Side-chain substitutions in a minibinder against a phage terminase small subunit

The target was the phage terminase small subunit from Bacillota.

Target sequence: MAKPTTSKAALKKNTIRDMKNLGVYKSEYDPLIDVYADLLSQYIRANKEFEQSGFQYETETAAGGTKKSAIVATLESLRKDILAYSDRLCLNPKAIQSVTTDTPKQSKLAQILSGS

Starting binder: SSDLPAKILAEKIKEFFRLADELGKAPPEERAELARKILIKASVLNILIEETLNKYQAKNKVNLSEEEKEDFRRAIQEKLDERVKKGVEELKKQ

Here is the predicted structure of the unmutated complex.
Amino acid sequence: MAKPTTSKAALKKNTIRDMKNLGVYKSEYDPLIDVYADLLSQYIRANKEFEQSGFQYETETAAGGTKKSAIVATLESLRKDILAYSDRLCLNPKAIQSVTTDTPKQSKLAQILSGS
Amino acid sequence: SSDLPAKILAEKIKEFFRLADELGKAPPEERAELARKILIKASVLNILIEETLNKYQAKNKVNLSEEEKEDFRRAIQEKLDERVKKGVEELKKQ
């Protein structure tokens, strides 16, 4: 059924840990953190649905033309909201994530910024 | 408009480059905040890269191989890393 690695709960916990590690966590941010984690979990699921649909970008209208599929419209709305909420959260993927480490590109960038 | 994720990606890459260049000129008290903003913007770019790949596949009715997708990801990430390294090197000259 559901895989817990990208769940809202796990994403929320990781976000709170990162904010505490940066010294920017305040409990008044909890409603924003909750929305951000929910948006990320929805984006991950919607993107998998888009891939599973065969990347169905458009559907037919009654007029014989096409419009964006519902899943594409959802992805665009989620992207907009994720951008807005990330700007407000001041996240920094720091040492706690590098300790759990496996990767990939952001770990390299964090090394450049922190160790160089 | 909203069906041009490559345009949004390009705009956010330019913003990232501006932050990396600013880092290279930053006084000590601004460096931690710029570094944090750069890391946050890099995370957002990863989402935009995946959306750009998916929209390209949808519009062109193709399935890119995993190798082709990884080449695209790597090309962008290498440019981002290079620009940050340049900024850090400029800091070391101060």

All structures and effects were computed rather than measured, with designs compared by their predicted interfaces.

(1) The first variant carried leucine in place of Arg36 and arginine in place of Ala58, both in the binder's second helix. The starting design, which served as the current lead, could not be placed reliably on the target, so none of its residues had assignable partners. Computed binding went down. The variant's placement was also uncertain, and the two effects could not be separated.

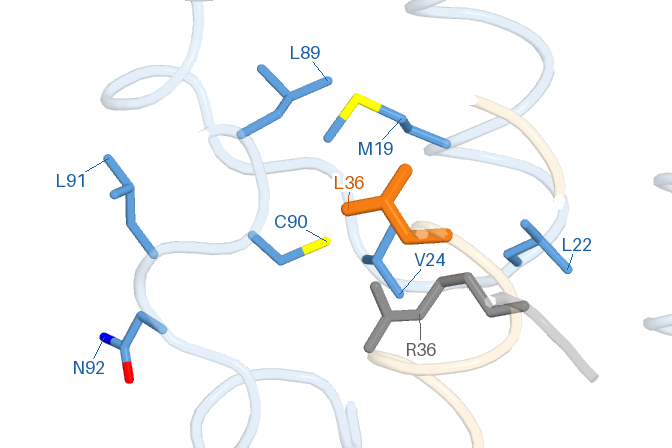
Leucine (orange) in place of binder Arg36 (gray), with target residues in blue, including Met19, Val24, Cys90 and Asn92. Here and below, any dashes link polar atoms that lie close in one sampled model; the text counts only contacts that most of the models share.

(2) Tryptophan in place of Ile47 and phenylalanine in place of Asn54 put two aromatic side chains on the binder's second helix. The pair was disfavored by the calculation. Large rings can bury much nonpolar surface when they fit, but these produced no well-defined complex.

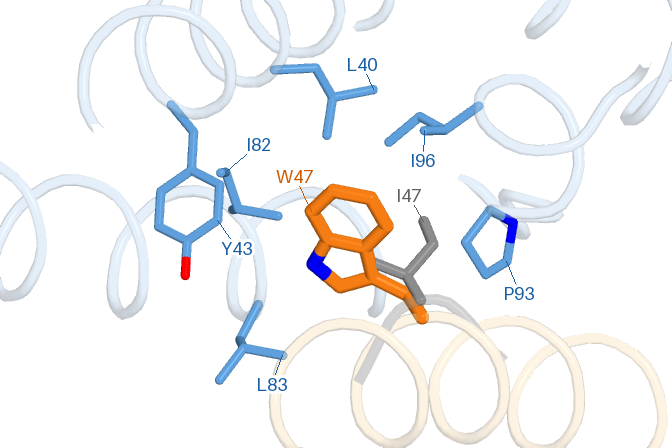
Tryptophan in place of binder Ile47, with target Leu40, Tyr43 and Ile82; the earlier binder is superimposed on the variant's pose.

(3) Methionine in place of Glu51 exchanged a negative charge on the same helix for a flexible, nonpolar chain. This variant ranked worse than the current lead. No dependable contacts were available to explain why.

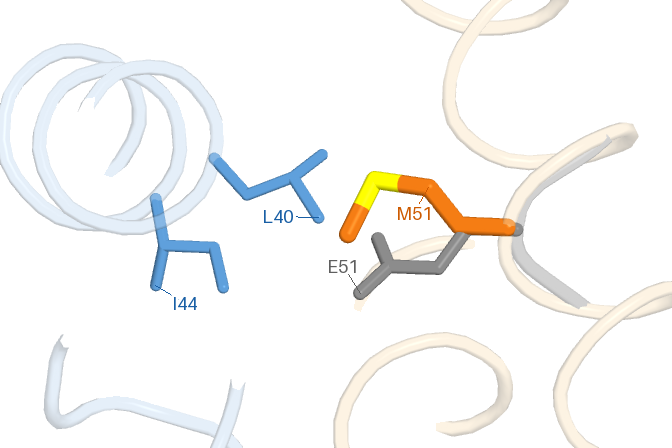
Methionine in place of binder Glu51, with target Leu40 and Ile44 and the earlier binder superimposed.

(4) Alanine in place of Val44 trimmed a branched side chain in the binder's second helix. The substitution was predicted to be deleterious. Alanine generally suits a helix better than valine, so lost nonpolar bulk was a plausible cause, although the model was too uncertain to confirm it.

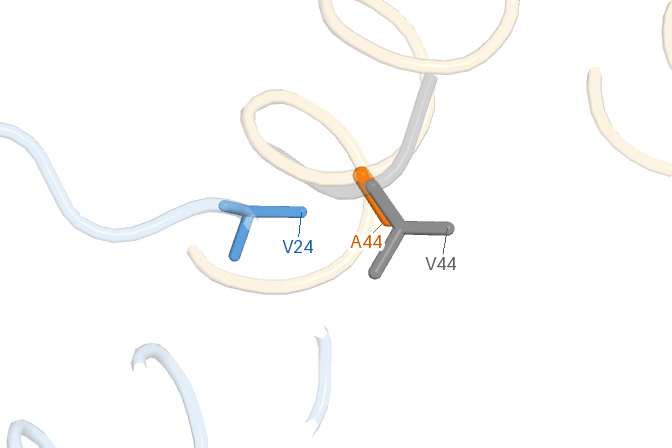
Alanine in place of binder Val44, with target Val24 and the earlier binder superimposed.

(5) Serine in place of Asn54 shortened a polar side chain in the binder's second helix, while glutamate in place of Lys85 reversed a charge in the third. Together they were expected to reduce affinity. The binding mode remained undefined, and either substitution could have been responsible.

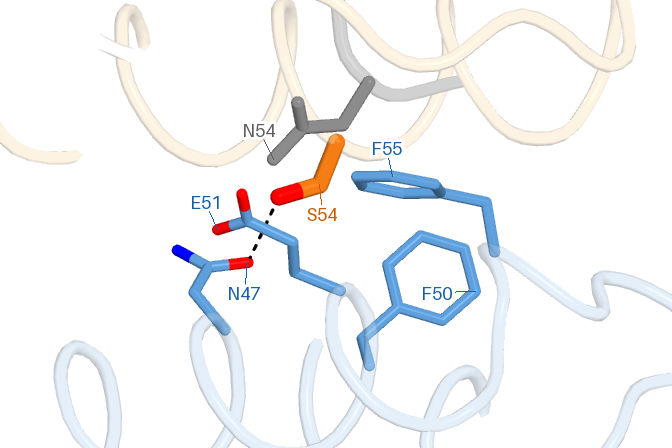
Serine in place of binder Asn54, with target Asn47, Phe50, Glu51 and Phe55.

(6) With serine in place of Ile40, a hydrophobic residue of the binder's second helix became small and polar. Computed binding fell. Serine offers less surface for burial and supports a helix less well, but without a trustworthy complex both explanations were conjecture.

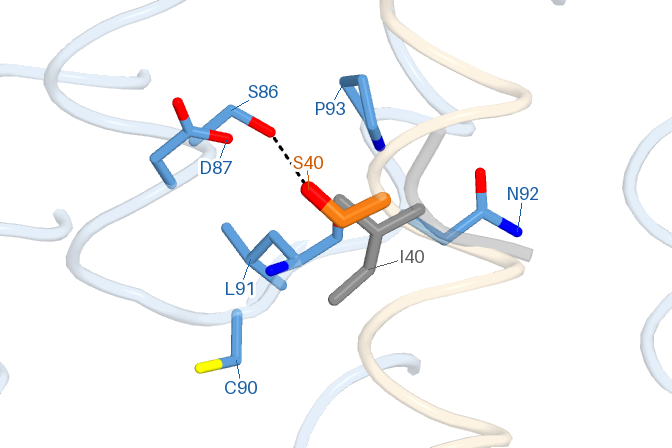
Serine in place of binder Ile40, with target Ser86, Asp87 and Cys90.

(7) The binder's third helix received tryptophan in place of Arg73, a rigid ring system for a flexible cation. The calculation disfavored it. No partner for the indole could be identified with confidence.

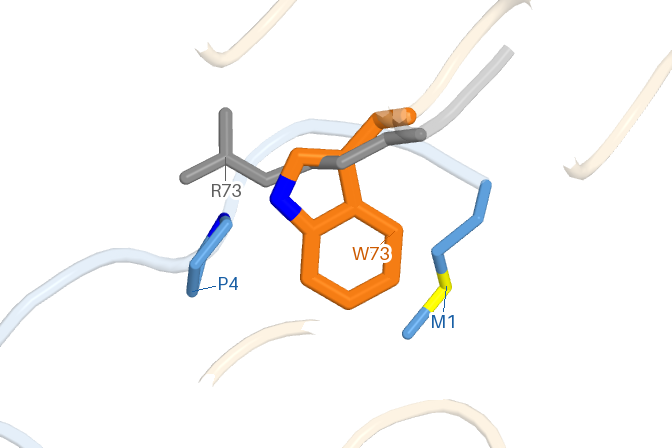
Tryptophan in place of binder Arg73, with target Met1 and Pro4 and the earlier binder superimposed.

(8) Farther along that helix, tryptophan in place of Lys85 likewise traded positive charge for aromatic bulk. The variant ranked below the current lead. Both replacements of Lys85 had now accompanied a decline, although neither model revealed a role for the lysine.

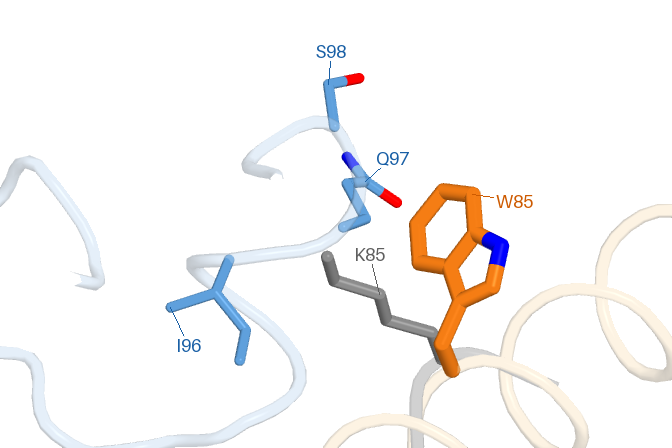
Tryptophan in place of binder Lys85, with target Ile96, Gln97 and Ser98 and the earlier binder superimposed.

(9) Histidine in place of Lys41 gave the binder's second helix a shorter side chain that is mostly uncharged at neutral pH. A reduction in affinity was predicted. The charge or reach of lysine may have mattered, but the binder's position was again unresolved.

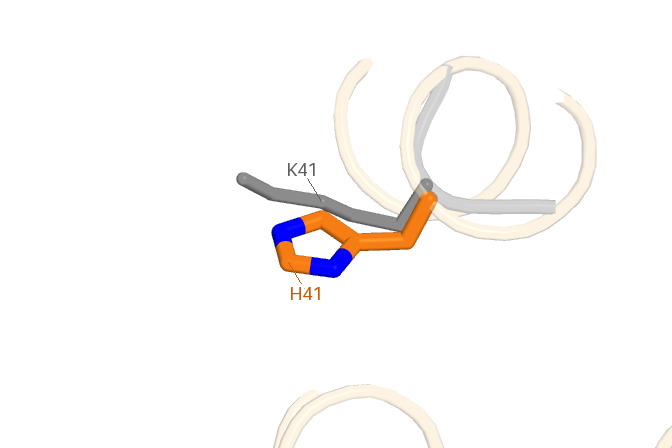
Histidine in place of binder Lys41, with the earlier binder superimposed and no target residue near enough to draw.

(10) Arginine in place of Asp3 reversed a charge in the binder's first helix, and alanine in place of Ile47 removed bulk from the second. The combination was predicted to be deleterious. Position 47 had thus fared poorly with both a much larger and a much smaller residue. This hinted at a size preference, though each variant carried a second substitution and neither docked convincingly.

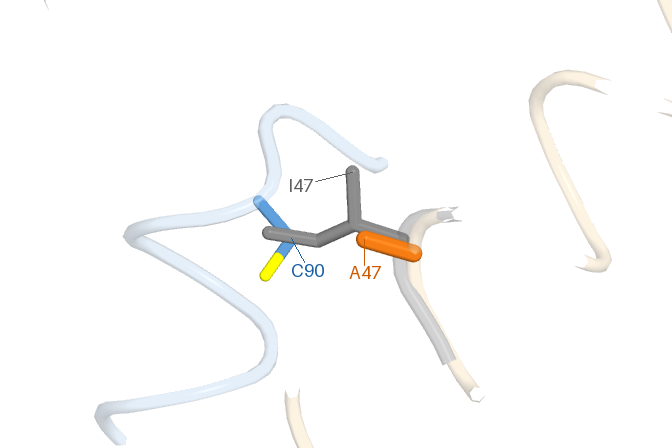
Alanine in place of binder Ile47, with target Cys90 and the earlier binder superimposed.

(11) Tyrosine in place of Lys41 set a neutral phenol on the binder's second helix. Computed binding went down. The contacts remained uncertain, but the agreement with the histidine variant suggested that a flexible, positive side chain suited this position better than a ring.

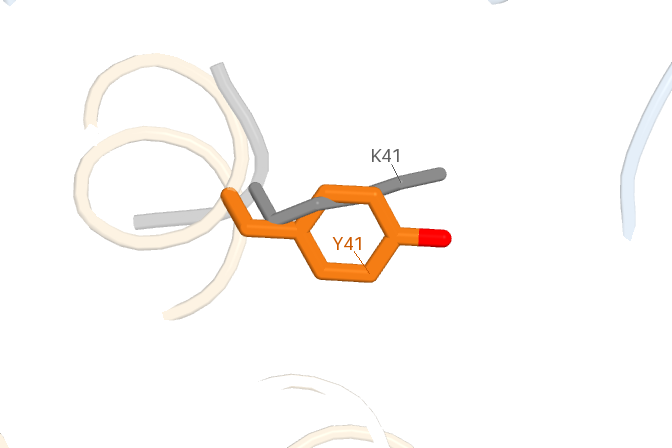
Tyrosine in place of binder Lys41, with the earlier binder superimposed and no target residue near enough to draw.

(12) Tryptophan in place of Glu70 removed an acidic group from the binder's third helix. The variant ranked worse than the current lead, which was still the starting design. As at positions 73 and 85, an added indole did not establish a clear interface.

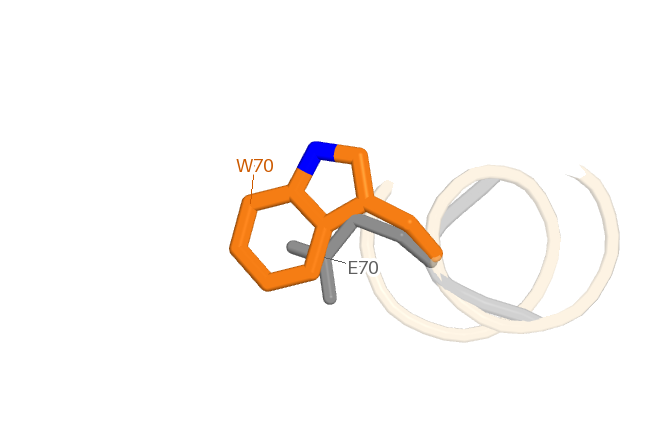
Tryptophan in place of binder Glu70, with the earlier binder superimposed and no target residue near enough to draw.

(13) Aspartate in place of Arg36 and proline in place of Arg73 altered the binder's second and third helices, respectively. The pair was expected to reduce affinity. No reliable complex emerged, and the cause could have been the charge reversal, the tendency of proline to break helices, or both.

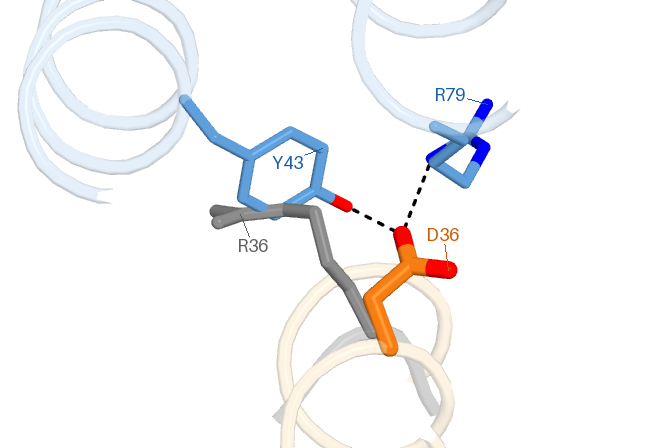
Aspartate in place of binder Arg36, with target Tyr43 and Arg79 and the earlier binder superimposed.

(14) Methionine in place of Lys55, another residue without assignable partners, kept a long side chain on the binder's second helix but removed its charge. Computed binding went up sharply, and this variant became the current lead. The complex was now well defined, with Met55 lying against target Phe50, Tyr57 and Val72. That largely nonpolar patch probably accommodated a pliable thioether much more readily than an ammonium group, which is costly to withdraw from water.

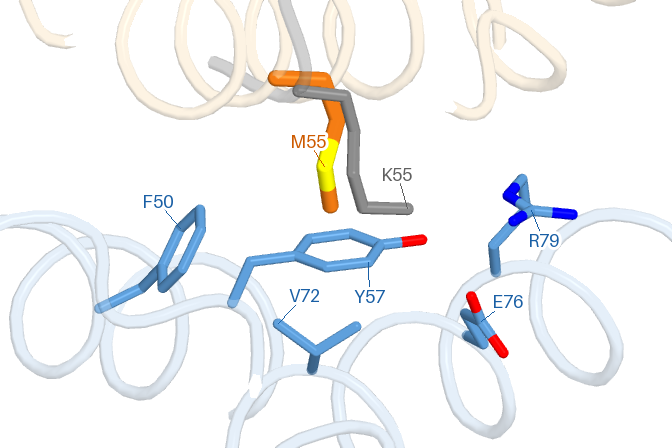
Methionine in place of binder Lys55, with target Phe50, Tyr57 and Val72.

(15) The next variant added serine in place of Glu51 in the binder's second helix. The glutamate had rested against target Tyr43 and Arg79, making a backbone hydrogen bond to the former and a salt bridge with the latter. The substitution was disfavored by the calculation and was not retained. Ser51 still touched and hydrogen-bonded to Tyr43 but no longer reached Arg79. Binder Ile47 also lost its backbone hydrogen bond to target Tyr43, and binder Met55 lost contact with target Phe50. Since methionine at position 51 had also ranked worse, the negative charge probably mattered, and not length alone.

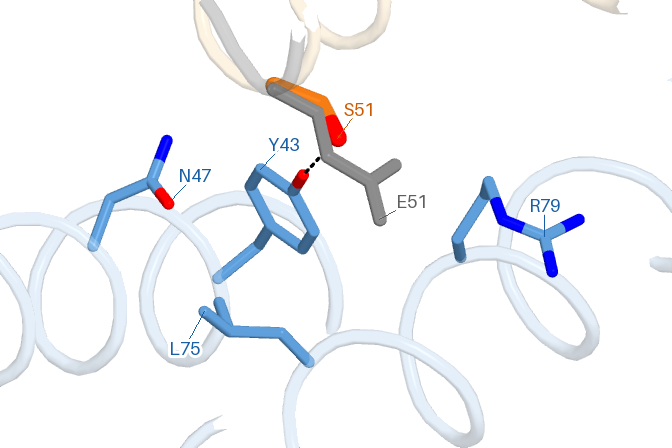
Serine in place of binder Glu51, with target Tyr43, Asn47, Leu75 and Arg79.

(16) Lysine in place of Asp81 reversed a charge in the binder's third helix, where the aspartate had formed a salt bridge with target Lys108 and touched target Ile112. The substitution was predicted to be beneficial and joined Met55 in the current lead. The binder shifted on the target, and Lys81 lay against target Ser114. Binder Arg36 and Leu39 gained contacts with target Cys90 and Met19, respectively, while binder Ala35 parted from target Leu22 and Leu113. The benefit may have come from this reseating more than from the lysine's own contact, so a modelled salt bridge need not be worth preserving.

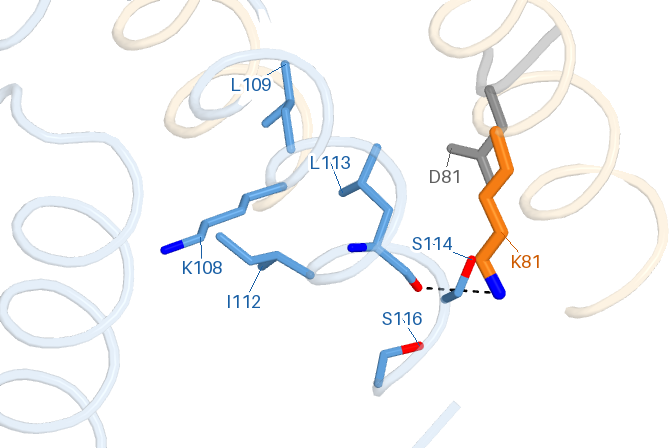
Lysine in place of binder Asp81, with target Lys108, Ile112 and Ser114.

(17) Glutamine in place of Ser43 and leucine in place of Ile47 were combined in the binder's second helix. The serine had hydrogen-bonded to target Tyr36, and the isoleucine had packed against target Leu40 and Tyr43. The pair was expected to enhance affinity, and both were carried forward. Gln43 hydrogen-bonded to target Thr15 as well as Tyr36, while Leu47 added target Ile44 to the existing partners. Elsewhere, binder Arg36 gained a hydrogen bond to target Asn92, and binder Ile40 and Val44 met target Tyr36 and Ile82, respectively. Longer polar reach and different branching plausibly improved the fit, but neither substitution was tested alone.

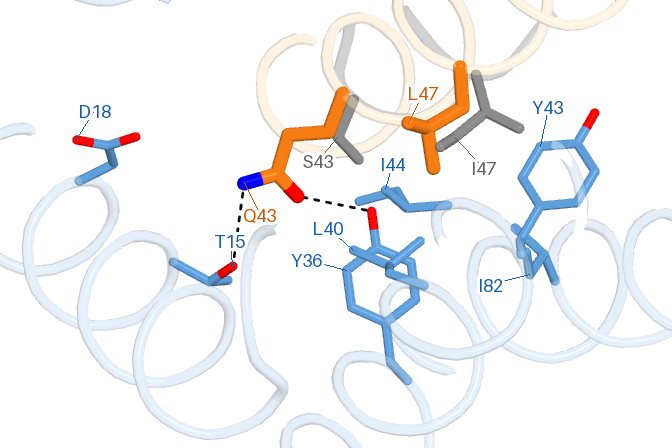
Glutamine and leucine in place of binder Ser43 and Ile47, with target Thr15, Tyr36, Leu40, Tyr43 and Ile44.

(18) Glycine in place of Ala58 removed the methyl group from a second-helix binder residue that had sat against target Phe50 and Phe55. The effect was predicted to be neutral, and the current lead was kept. Gly58 only grazed those rings and target Tyr57. Binder Met55 gained contact with target Leu75, whereas binder Arg36 lost its hydrogen bond to target Asn92 and binder Lys69 its salt bridge with target Glu51. These changes may have been minor or may have offset one another.

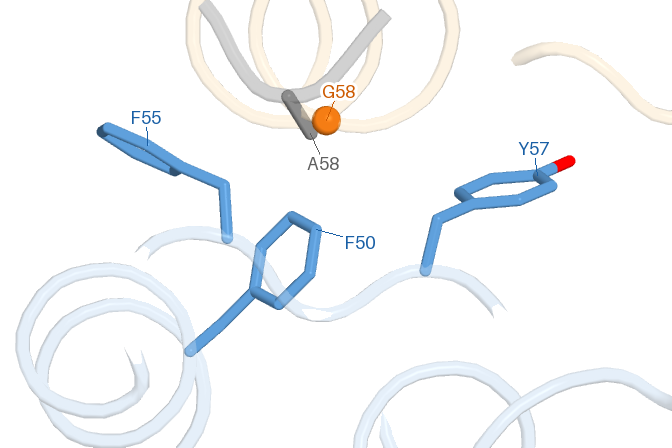
Glycine in place of binder Ala58, with target Phe50, Phe55 and Tyr57.

(19) Tyrosine in place of Leu4 enlarged a residue of the binder's first helix that had only brushed target Arg79. Computed binding was essentially unchanged, and the leucine stayed. The tyrosine found no consistent partner, which suggested a peripheral position.

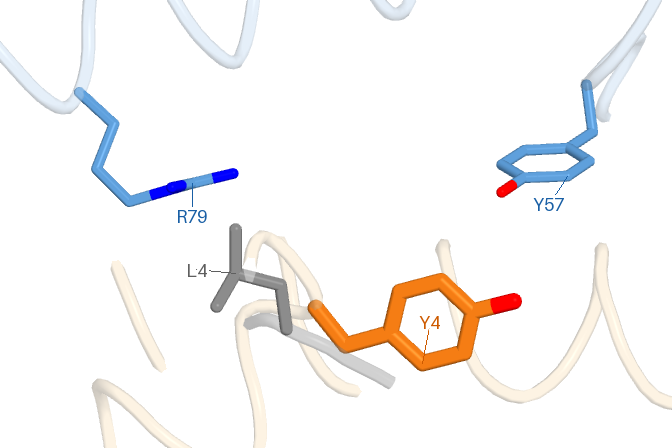
Tyrosine in place of binder Leu4, with target Tyr57 and Arg79.

The best design was variant 17, which differed from the start by Gln43, Leu47, Met55 and Lys81. It ranked far better than the starting design, and its interface was predicted with confidence.

Final binder: SSDLPAKILAEKIKEFFRLADELGKAPPEERAELARKILIKAQVLNLLIEETLNMYQAKNKVNLSEEEKEDFRRAIQEKLKERVKKGVEELKKQ

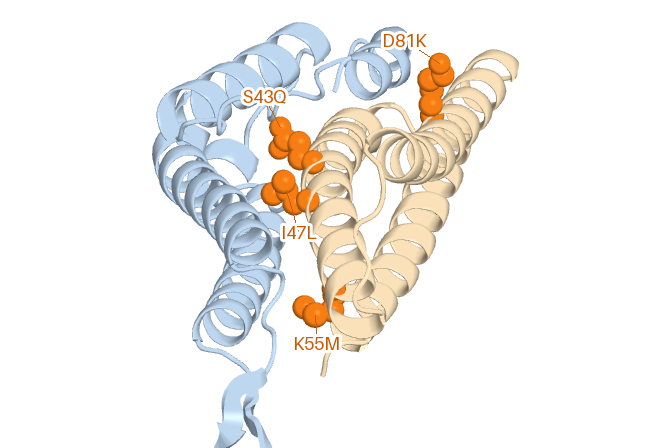
The final complex, with the target pale blue, the binder pale orange and side chains that differ from the start as orange spheres.

The predictions favored a binder whose second helix presented nonpolar side chains of moderate size. Methionine at 55, against target Phe50 and Tyr57, gave the largest gain. Binder Leu47 met target Leu40, Tyr43 and Ile44, binder Leu39 and Ile40 covered target Met19, and binder Val44 touched target Ile82. On the third helix, lysine was preferred to aspartate at 81, and binder Val84 lay against target Leu109, Ala110 and Leu113.

The favored polar residues had complementary partners within reach. Binder Glu51 and Lys41 formed salt bridges with target Arg79 and Asp87, respectively. Hydrogen bonds joined binder Gln43 to target Thr15 and Tyr36, binder Asn54 to target Asn47, and binder Arg36 to target Tyr29, Asn92 and the backbone of Leu89 and Cys90.

The calculations argued against lysine at binder position 55, loss of charge at 41 or 51, small residues at 40 or 44, and tryptophan at 70, 73 or 85. Apart from those at 51 and 55, these cautions rested entirely on complexes of uncertain geometry and were correspondingly tentative.